The target was the small ribosomal subunit biogenesis GTPase RsgA from Gammaproteobacteria.

Target sequence: MKTNKRAQHTKKEQQKLLKGRIIAHLGKALIVEDEQGRTARCKKRTQLQQPAVGDYVEWIKTEDDAGRVENVLERRSLLSRPAKNGQTRPVAANLDQIVIIIAVKPTIDPLLLDQYLIVCEFQEIKPLIVLNKVDLLDEGSRKSTDELILLYRNLSYEVIEVSAVEKSGLDKLRKRLKNETSILVGQSGVGKSTITNSLLPDLDLQTKALSTASGLGKHTTTSSTLYKLPEGGDIIDSPGVNIFGLAHITEQNLAYGYREIKHLAEHCKYSNCLHLKEPKCAVKDAVETGDVSKKRYLRYLKLRDKLAY

Starting minibinder: MDPRELLRELLRELYRRIEEEDREEHVQEIRIFFIHDLFRFRREGRLEDFEEYIRRKFRRFIRRYVLR

Folding the sequences together gives this model.
């Protein structure tokens, strides 16, 4: 006598388990891209752990352009942001690098740049600094900008200088994006969308189409999506990832986000040294000798004060 | 057809058919598959087939998730 278990097994064997990647998370639905680049709208099971853009999944096709996600596969990285009640929300999974866009205009904010880099250190995701709008450098700004960039290069951070307007430096950026899954971040006005549009021609078509239709342009996208680059690699476009916050970083562990400080912190006399007023502080000694930049140390102190209160 | 005009046409059709509360998510979904399929058809050298394809995909979307 055949059981329901046997009949269910037979039906399940007819439903091929496919591999795909989540390219968008739309609250009620997931958009999954298959190996041929075709997309399907997928339902998710209630118990599925918080799927994120960039997740690799096993899914079942139910109709043309439709399916159901069955499993989220093991992640190699996860970028999260703070949510209400001390919880975190996934932003993107399986990132290889975070592209931090700064610009000649608006004036570079090194404290904000440090915050991005600290998050990259804690989450163990490779940073890439992109200085945009280098066509705007003049004699007044060139020296100070070059000195700032050299500081980060001496810490082994990679910096690529570009002008999206003059299309300089973009080939080097494309090479660094090849074979990588990257997310682009930066404050308003740095030219993130201009760079993104140079990498993905016609991406701005949806913005222009909405801006000319009555009422449509008022509803900006609230979801992120993953796009394949023509030359290889992927980028995640996320409108909500301009500010990470330091919610999981404390005044006690902040120093580990600074490459040049974390090694020295082990040599302070006191294991709970905050590198402020404590005697026999290896970090402060290194600031005195110049082995640690005074400007970076002062920014460490400023961020520590913000975390204290 | 200009992809910009095509997308605008599809979004106007969507706005005629949906309630305000669901509009944002459906707009984002259409934008996502439109752009992804546009990029795919460009990569495959099949742009002349894109309009017919995307109109069929849009109609399936409307039937399945908008009209019940």
């Amino acid at each position: 006598m055949k059981t329901n278990k046997r009949a269910q097994h037979t039906k399940k064997e007819q439903q091929k388990l496919l591999k795909g990647r989540i390219i968008a998370h739309l609250g009620k639905a997931l958009i999954v891209e298959d190996e041929q680049g075709r997309t399907a709208r997928c339902k998710k099971r209630t118990q599925l752990q918080q799927p994120a853009v960039g997740d690799y999944v096993e899914w079942i096709k139910t109709e043309d352009d439709a399916g159901r996600v069955e499993n989220v596969l093991e992640r190699r990285s996860l970028l999260s942001r703070p949510a209400k009640n001390g919880q975190t929300r996934p932003v993107a999974a399986n990132l290889d690098q975070i592209v931090i866009i700064i610009a000649v205009k608006p004036t570079i904010d090194p404290l904000l740049l440090d915050q991005y880099l600290i998050v990259c250190e804690f989450q163990e995701i490779k940073p890439l600094i992109v200085l945009n709008k280098v066509d705007l450098l003049d004699e007044g700004s060139r020296k100070s900008t070059d000195e700032l960039i050299l500081l980060y290069r001496n810490l082994s951070y990679e910096v690529i200088e570009v002008s999206a307007v003059e299309k300089s430096g973009l080939d080097k950026l494309r090479k660094r994006l090849k074979n990588e899954t990257s997310i682009l971040v930066g404050q308003s006005g740095v030219g993130k969308s201009t760079i993104t549009n140079s990498l993905l021609p016609d991406l701005d078509l949806q913005t222009k189409a909405l801006s000319t239709a009555s009422g449509l342009g008022k509803h900006t996208t609230t979801s992120s999506t993953l796009y394949k680059l023509p030359e290889g690699g992927d980028i995640i476009d996320s409108p909500g990832v301009n500010i990470f916050g330091l919610a999981h970083i404390t005044e006690q562990n902040l120093a580990y986000g600074y490459r040049e400080i974390k090694h020295l912190a082990e040599h302070c006399k006191y294991s709970n040294c905050l590198h402020l007023k404590e005697p026999k502080c290896a970090v402060k000694d290194a600031v005195e000798t110049g082995d640690v930049s005074k400007k970076r140390y002062l920014r460490y102190l400023k961020l520590r004060d913000k975390l204290a209160y | 057809m200009d992809p910009r005009e095509l997308l605008r046409e599809l979004l106007r059709e969507l706005y005629r058919r949906i309630e305000e509360e669901d509009r944002e998510e459906h707009v984002q979904e259409i934008r996502i598959f439109f752009i992804h399929d546009l990029f795919r058809f460009r990569r495959e050298g099949r742009l002349e087939d894109f309009e017919e394809y995307i109109r069929r995909k849009f109609r399936r979307f409307i039937r399945r998730y908008v009209l019940r």

All structures and binding effects described here were predicted computationally rather than measured.

The first variant, E25->D + K57->R, was predicted to bind better and became the working design. On binder helix 2, the shorter D25 let go of target L26 and K28. On helix 3, R57 kept lysine's hydrogen bond to target T39, added another to its backbone and formed a salt bridge with target D65. Arginine can engage several partners at once, a plausible advantage, although neither substitution was tested alone.

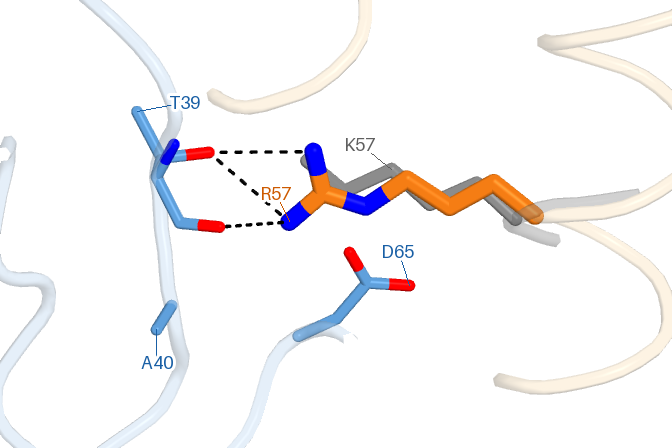
K57->R near target T39 and D65, with the old side chain gray, the new one orange and target residues blue. Only one of the repeated predictions is pictured each time, with dashes for its possible hydrogen bonds; some don't hold up in repeat predictions, and the text doesn't count them.

E29->N + F39->Y, both on helix 2, was expected to reduce affinity sharply. Binder E29 had lain against target L26 and I31 and paired with target R41, whereas the short, neutral asparagine reached only L26. Binder Y39 settled against target L200 and D202, making closer contact than phenylalanine had. The lost salt bridge seemed the likelier cause.

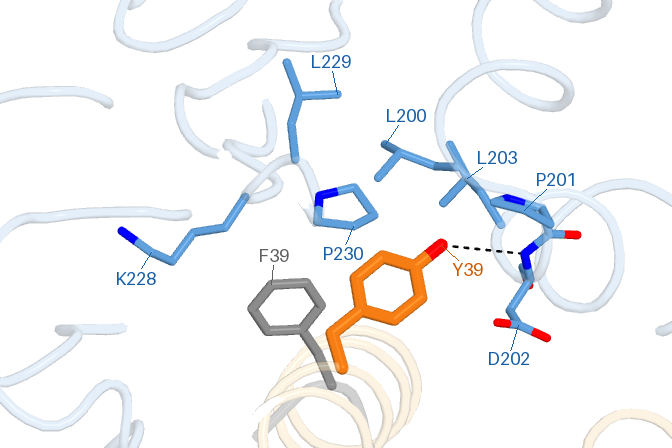
F39->Y near target L200, D202 and K228.

R8->Q + E44->I was predicted to diminish binding. On helix 1, R8 had rested on target T212, while glutamine only grazed target A209. On helix 2, isoleucine lost glutamate's faint contact with target Q36. These small changes did not clearly explain the decline.

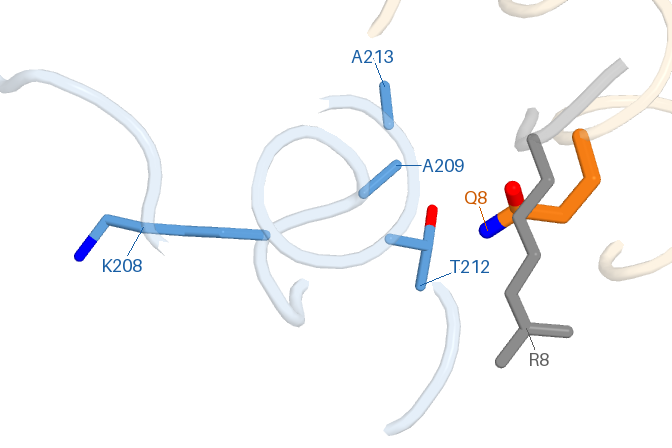
R8->Q near target A209 and T212.

With R40->S + R42->K, predicted binding stayed about the same, and neither substitution was kept. Binder R40, on helix 2, had lain across target G37 and R38; serine instead hydrogen-bonded to target R38 and the Q36 backbone. Binder K42 preserved the salt bridge to target D202, suggesting that either positive side chain could serve.

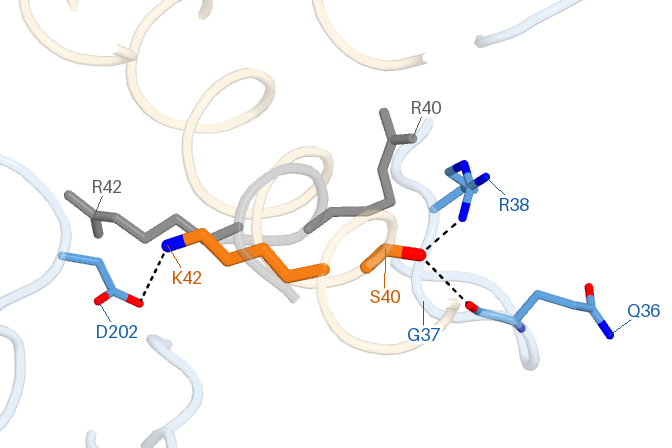
R40->S + R42->K near target Q36, R38 and D202.

The variant Q28->K + R57->K was predicted to bind worse. Binder Q28, on helix 2, had touched target L26 and hydrogen-bonded to target T225, but lysine merely brushed the target loop around H219. Binder K57 lost arginine's bonds to target T39 and D65, and the binder shifted position. Weakening either attachment could have contributed.

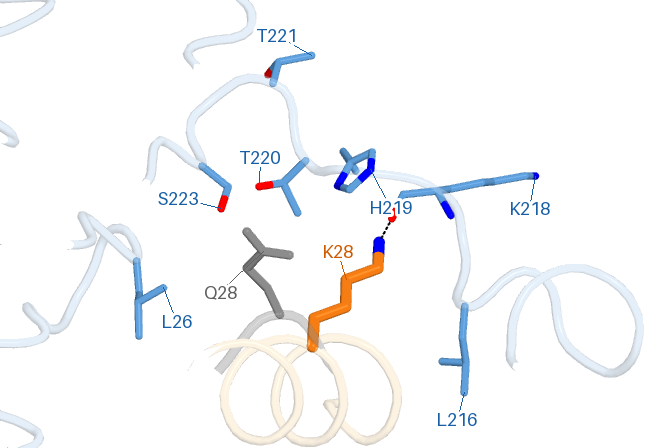
Q28->K near target L26, K218, H219 and T220.

Y15->R + R42->K was predicted to diminish binding greatly. The ring of Y15, on binder helix 1, had covered target A213 and S214, whereas arginine found no lasting partner. Binder K42 again kept its bridge to target D202 and had been tolerated earlier, so suspicion fell mainly on the lost tyrosine.

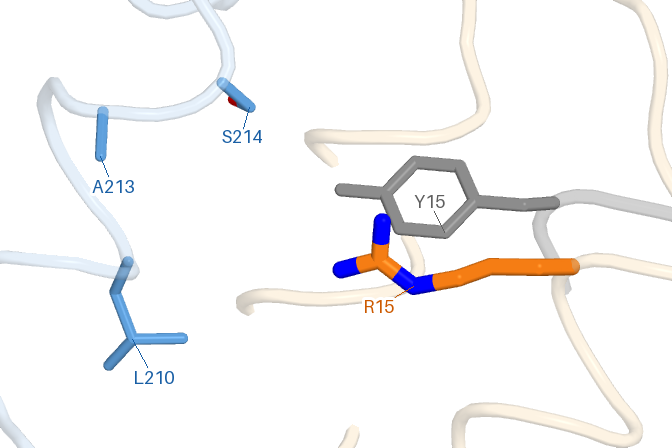
Y15->R near target L210, A213 and S214.

Reduced affinity was expected for E24->H + F39->I. Both helix 2 positions went from glancing to closer contact, H24 with target H219 and I39 with target L200. Elsewhere, however, binder Q28 lost its hydrogen bond to target T225, and binder E29 and R40 lost some packing. The local gains may have come at the expense of the helix's overall fit.

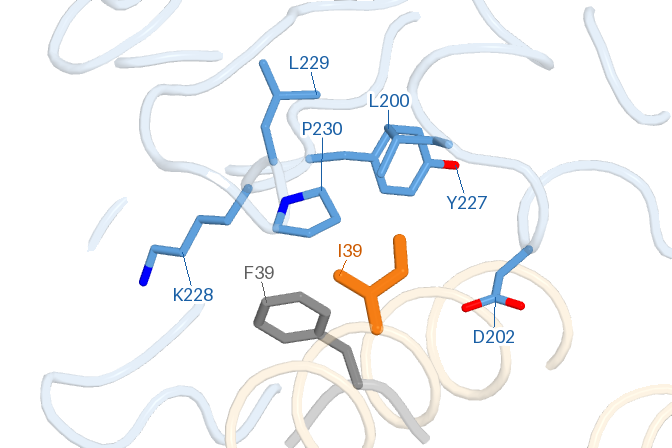
F39->I near target L200, D202 and K228.

R40->G + R57->F was predicted to bind far worse. Glycine left only a trace of contact with target R38, and it also tends to destabilize helices. Phenylalanine still touched target D65 but could neither pair with its charge nor hydrogen-bond to target T39. Both changes plausibly hurt.

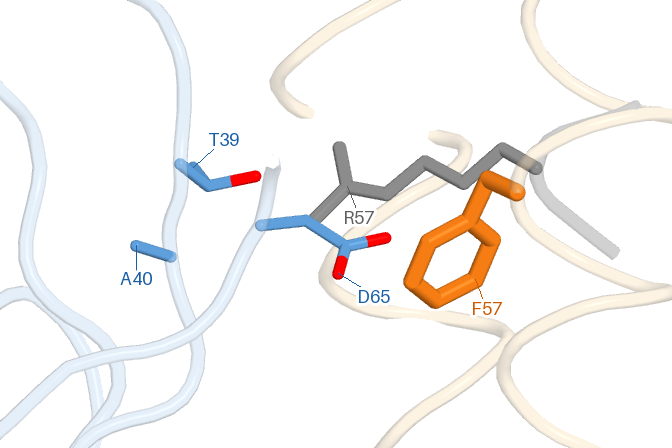
R57->F near target T39, A40 and D65.

Q28->E + R57->Y was expected to reduce affinity. Binder E28 stayed against target L26 and exchanged the hydrogen bond to target T225 for bonds to H219 and S223. Binder Y57, like phenylalanine, touched target D65 without reproducing arginine's polar bonds, suggesting that an aromatic ring poorly matched this patch.

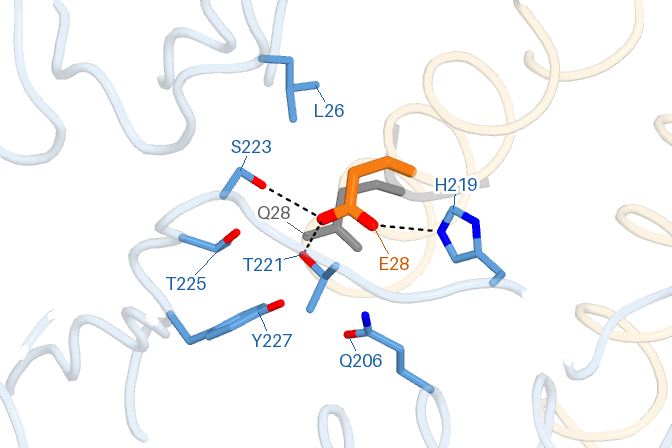
Q28->E near target L26, H219, S223 and T225.

F33->H + H36->Y was predicted to boost binding, and both helix 2 substitutions entered the working design. Where phenylalanine had skimmed target T39, binder H33 hydrogen-bonded to it and also met target I31. Binder Y36 kept histidine's contacts with target I23, T39 and the L226 backbone, while trading target Y227 for E33 and K228. Rings bearing polar groups appeared to suit these partly hydrophobic, partly polar strands, though their separate contributions were unresolved.

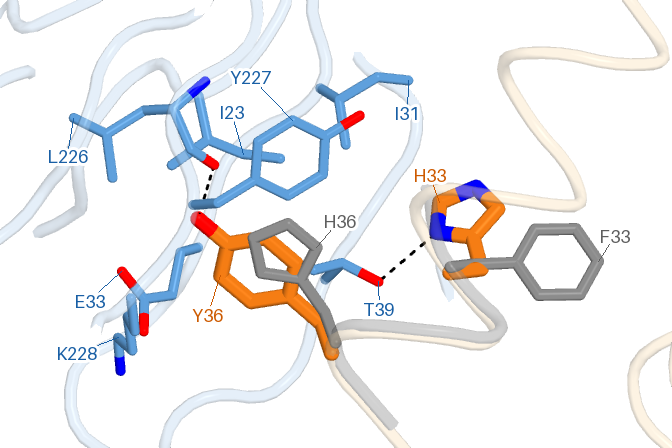
F33->H + H36->Y near target I23, I31, E33, T39, L226 and K228.

R64->N + Y65->D left predicted affinity essentially unchanged and was not carried forward. Near the end of binder helix 3, N64 gave up a salt bridge to target E63 and a hydrogen bond to the target D64 backbone, while D65 scarcely reached target R41, where tyrosine had rested. These contacts apparently contributed little.

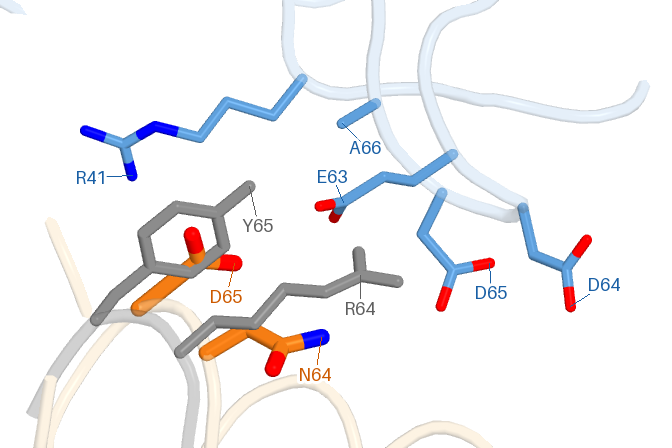
R64->N + Y65->D near target R41, E63 and D64.

R8->S + Q28->R was expected to enhance affinity and joined the working design. Binder position 8 made only light contact before and after. Binder R28 left target L26 and T225 to lie against H219. Meanwhile, binder R4 gained a salt bridge to target D202 and a hydrogen bond to the target P201 backbone, and binder I32 reached target I31. Some other contacts disappeared, but the benefit may have come partly from these indirect gains.

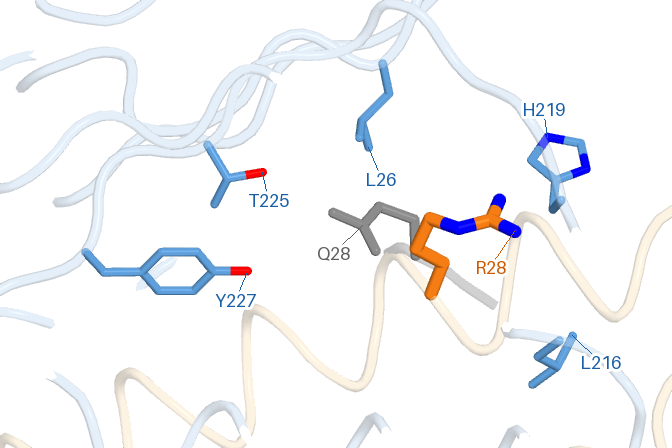
Q28->R near target L26, H219 and T225.

Far worse binding was predicted for S8->R + Y36->H. The binder could not be placed reliably, so no new contacts could be read. Both were returns to starting residues, suggesting that their effects depended on the surrounding sequence. Binder Y36 had made much broader contact than S8, making its removal the stronger suspect.

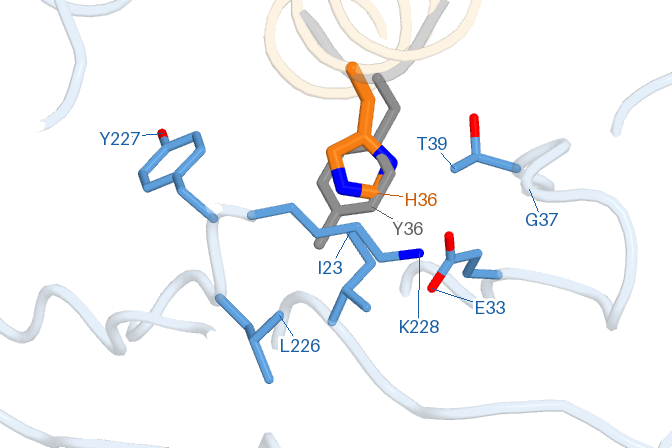
Y36->H, laid onto the working design's pose, near target I23, E33, T39 and K228.

Y36->R + R60->H was expected to reduce affinity severely. Again, no dependable arrangement of the complex emerged. The substitutions removed the ring that had spanned the target strands and a helix 3 arginine that had paired with target D65; either loss could have mattered.

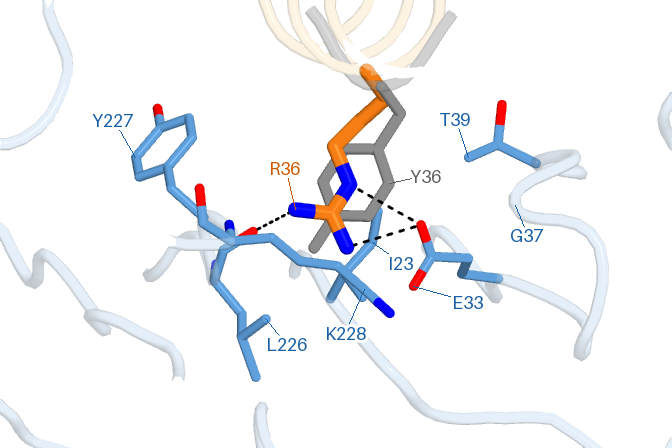
Y36->R near target I23, E33, T39 and K228.

R31->Q + R57->Q was predicted to bind worse. On helix 2, Q31 retained arginine's contact with target Q206, but binder Q57 held on to neither target T39 nor D65. Every variant that replaced R57 had fared worse, supporting a role for arginine there, although each also carried another substitution.

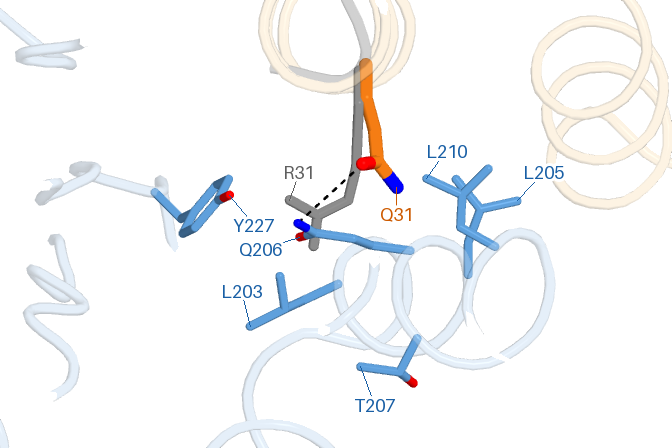
R31->Q near target Q206, L210 and Y227.

S8->L + I32->A was predicted to diminish binding substantially. Binder L8 found no stable partner, and alanine on helix 2 lost isoleucine's contacts with target I31 and T225. The binder shifted, with R4 losing its polar bonds and Y15 its packing against target S214. This suggested that the bulk of I32 helped seat the whole interface.

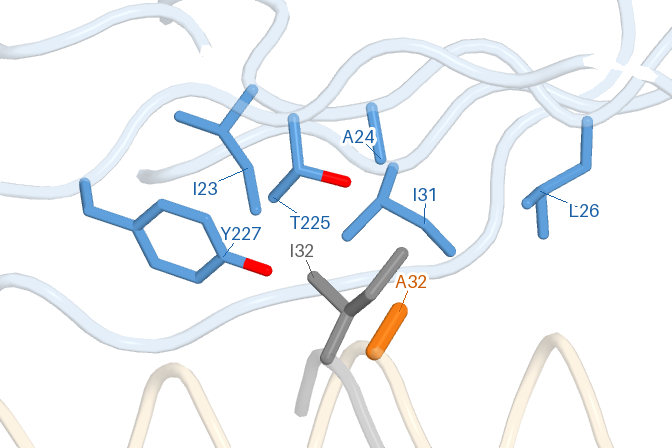
I32->A near target L26, I31 and T225.

The best design overall carried R8->S + E25->D + Q28->R + F33->H + H36->Y + K57->R. It was predicted to bind far better than the start, with a confidently modelled interface.

Final sequence: MDPRELLSELLRELYRRIEEEDREDHVREIRIHFIYDLFRFRREGRLEDFEEYIRRRFRRFIRRYVLR

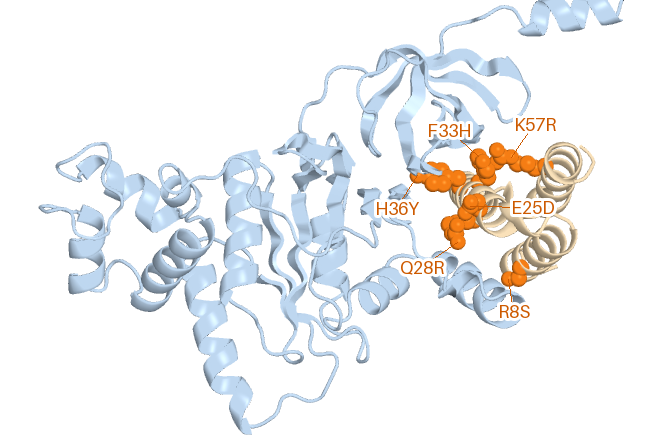
The final complex, with the target pale blue, the binder pale orange and side chains changed from the start as orange spheres.

Taken together, the predictions favored a binder with helix 2 seated on the target's strands: acidic E29 facing target R41, bulky hydrophobic I32 against target I31 and T225, and polar rings at 33 and 36 hydrogen-bonding to target T39 and the L226 backbone. Around this core, they favored binder R57 linking target T39 and D65, aromatic Y15 beside target S214, and R28, introduced together with a small S8, against target H219. Positive side chains at binder 4, 42 and 60 complemented target D202 and D65, while binder 64 and 65 appeared tolerant.

Because substitutions came in pairs, these assignments remained inferences. The predictions argued against shrinking binder I32, neutralizing E29, or replacing Y15, Y36 or R57, and neither variant that altered binder F39 helped.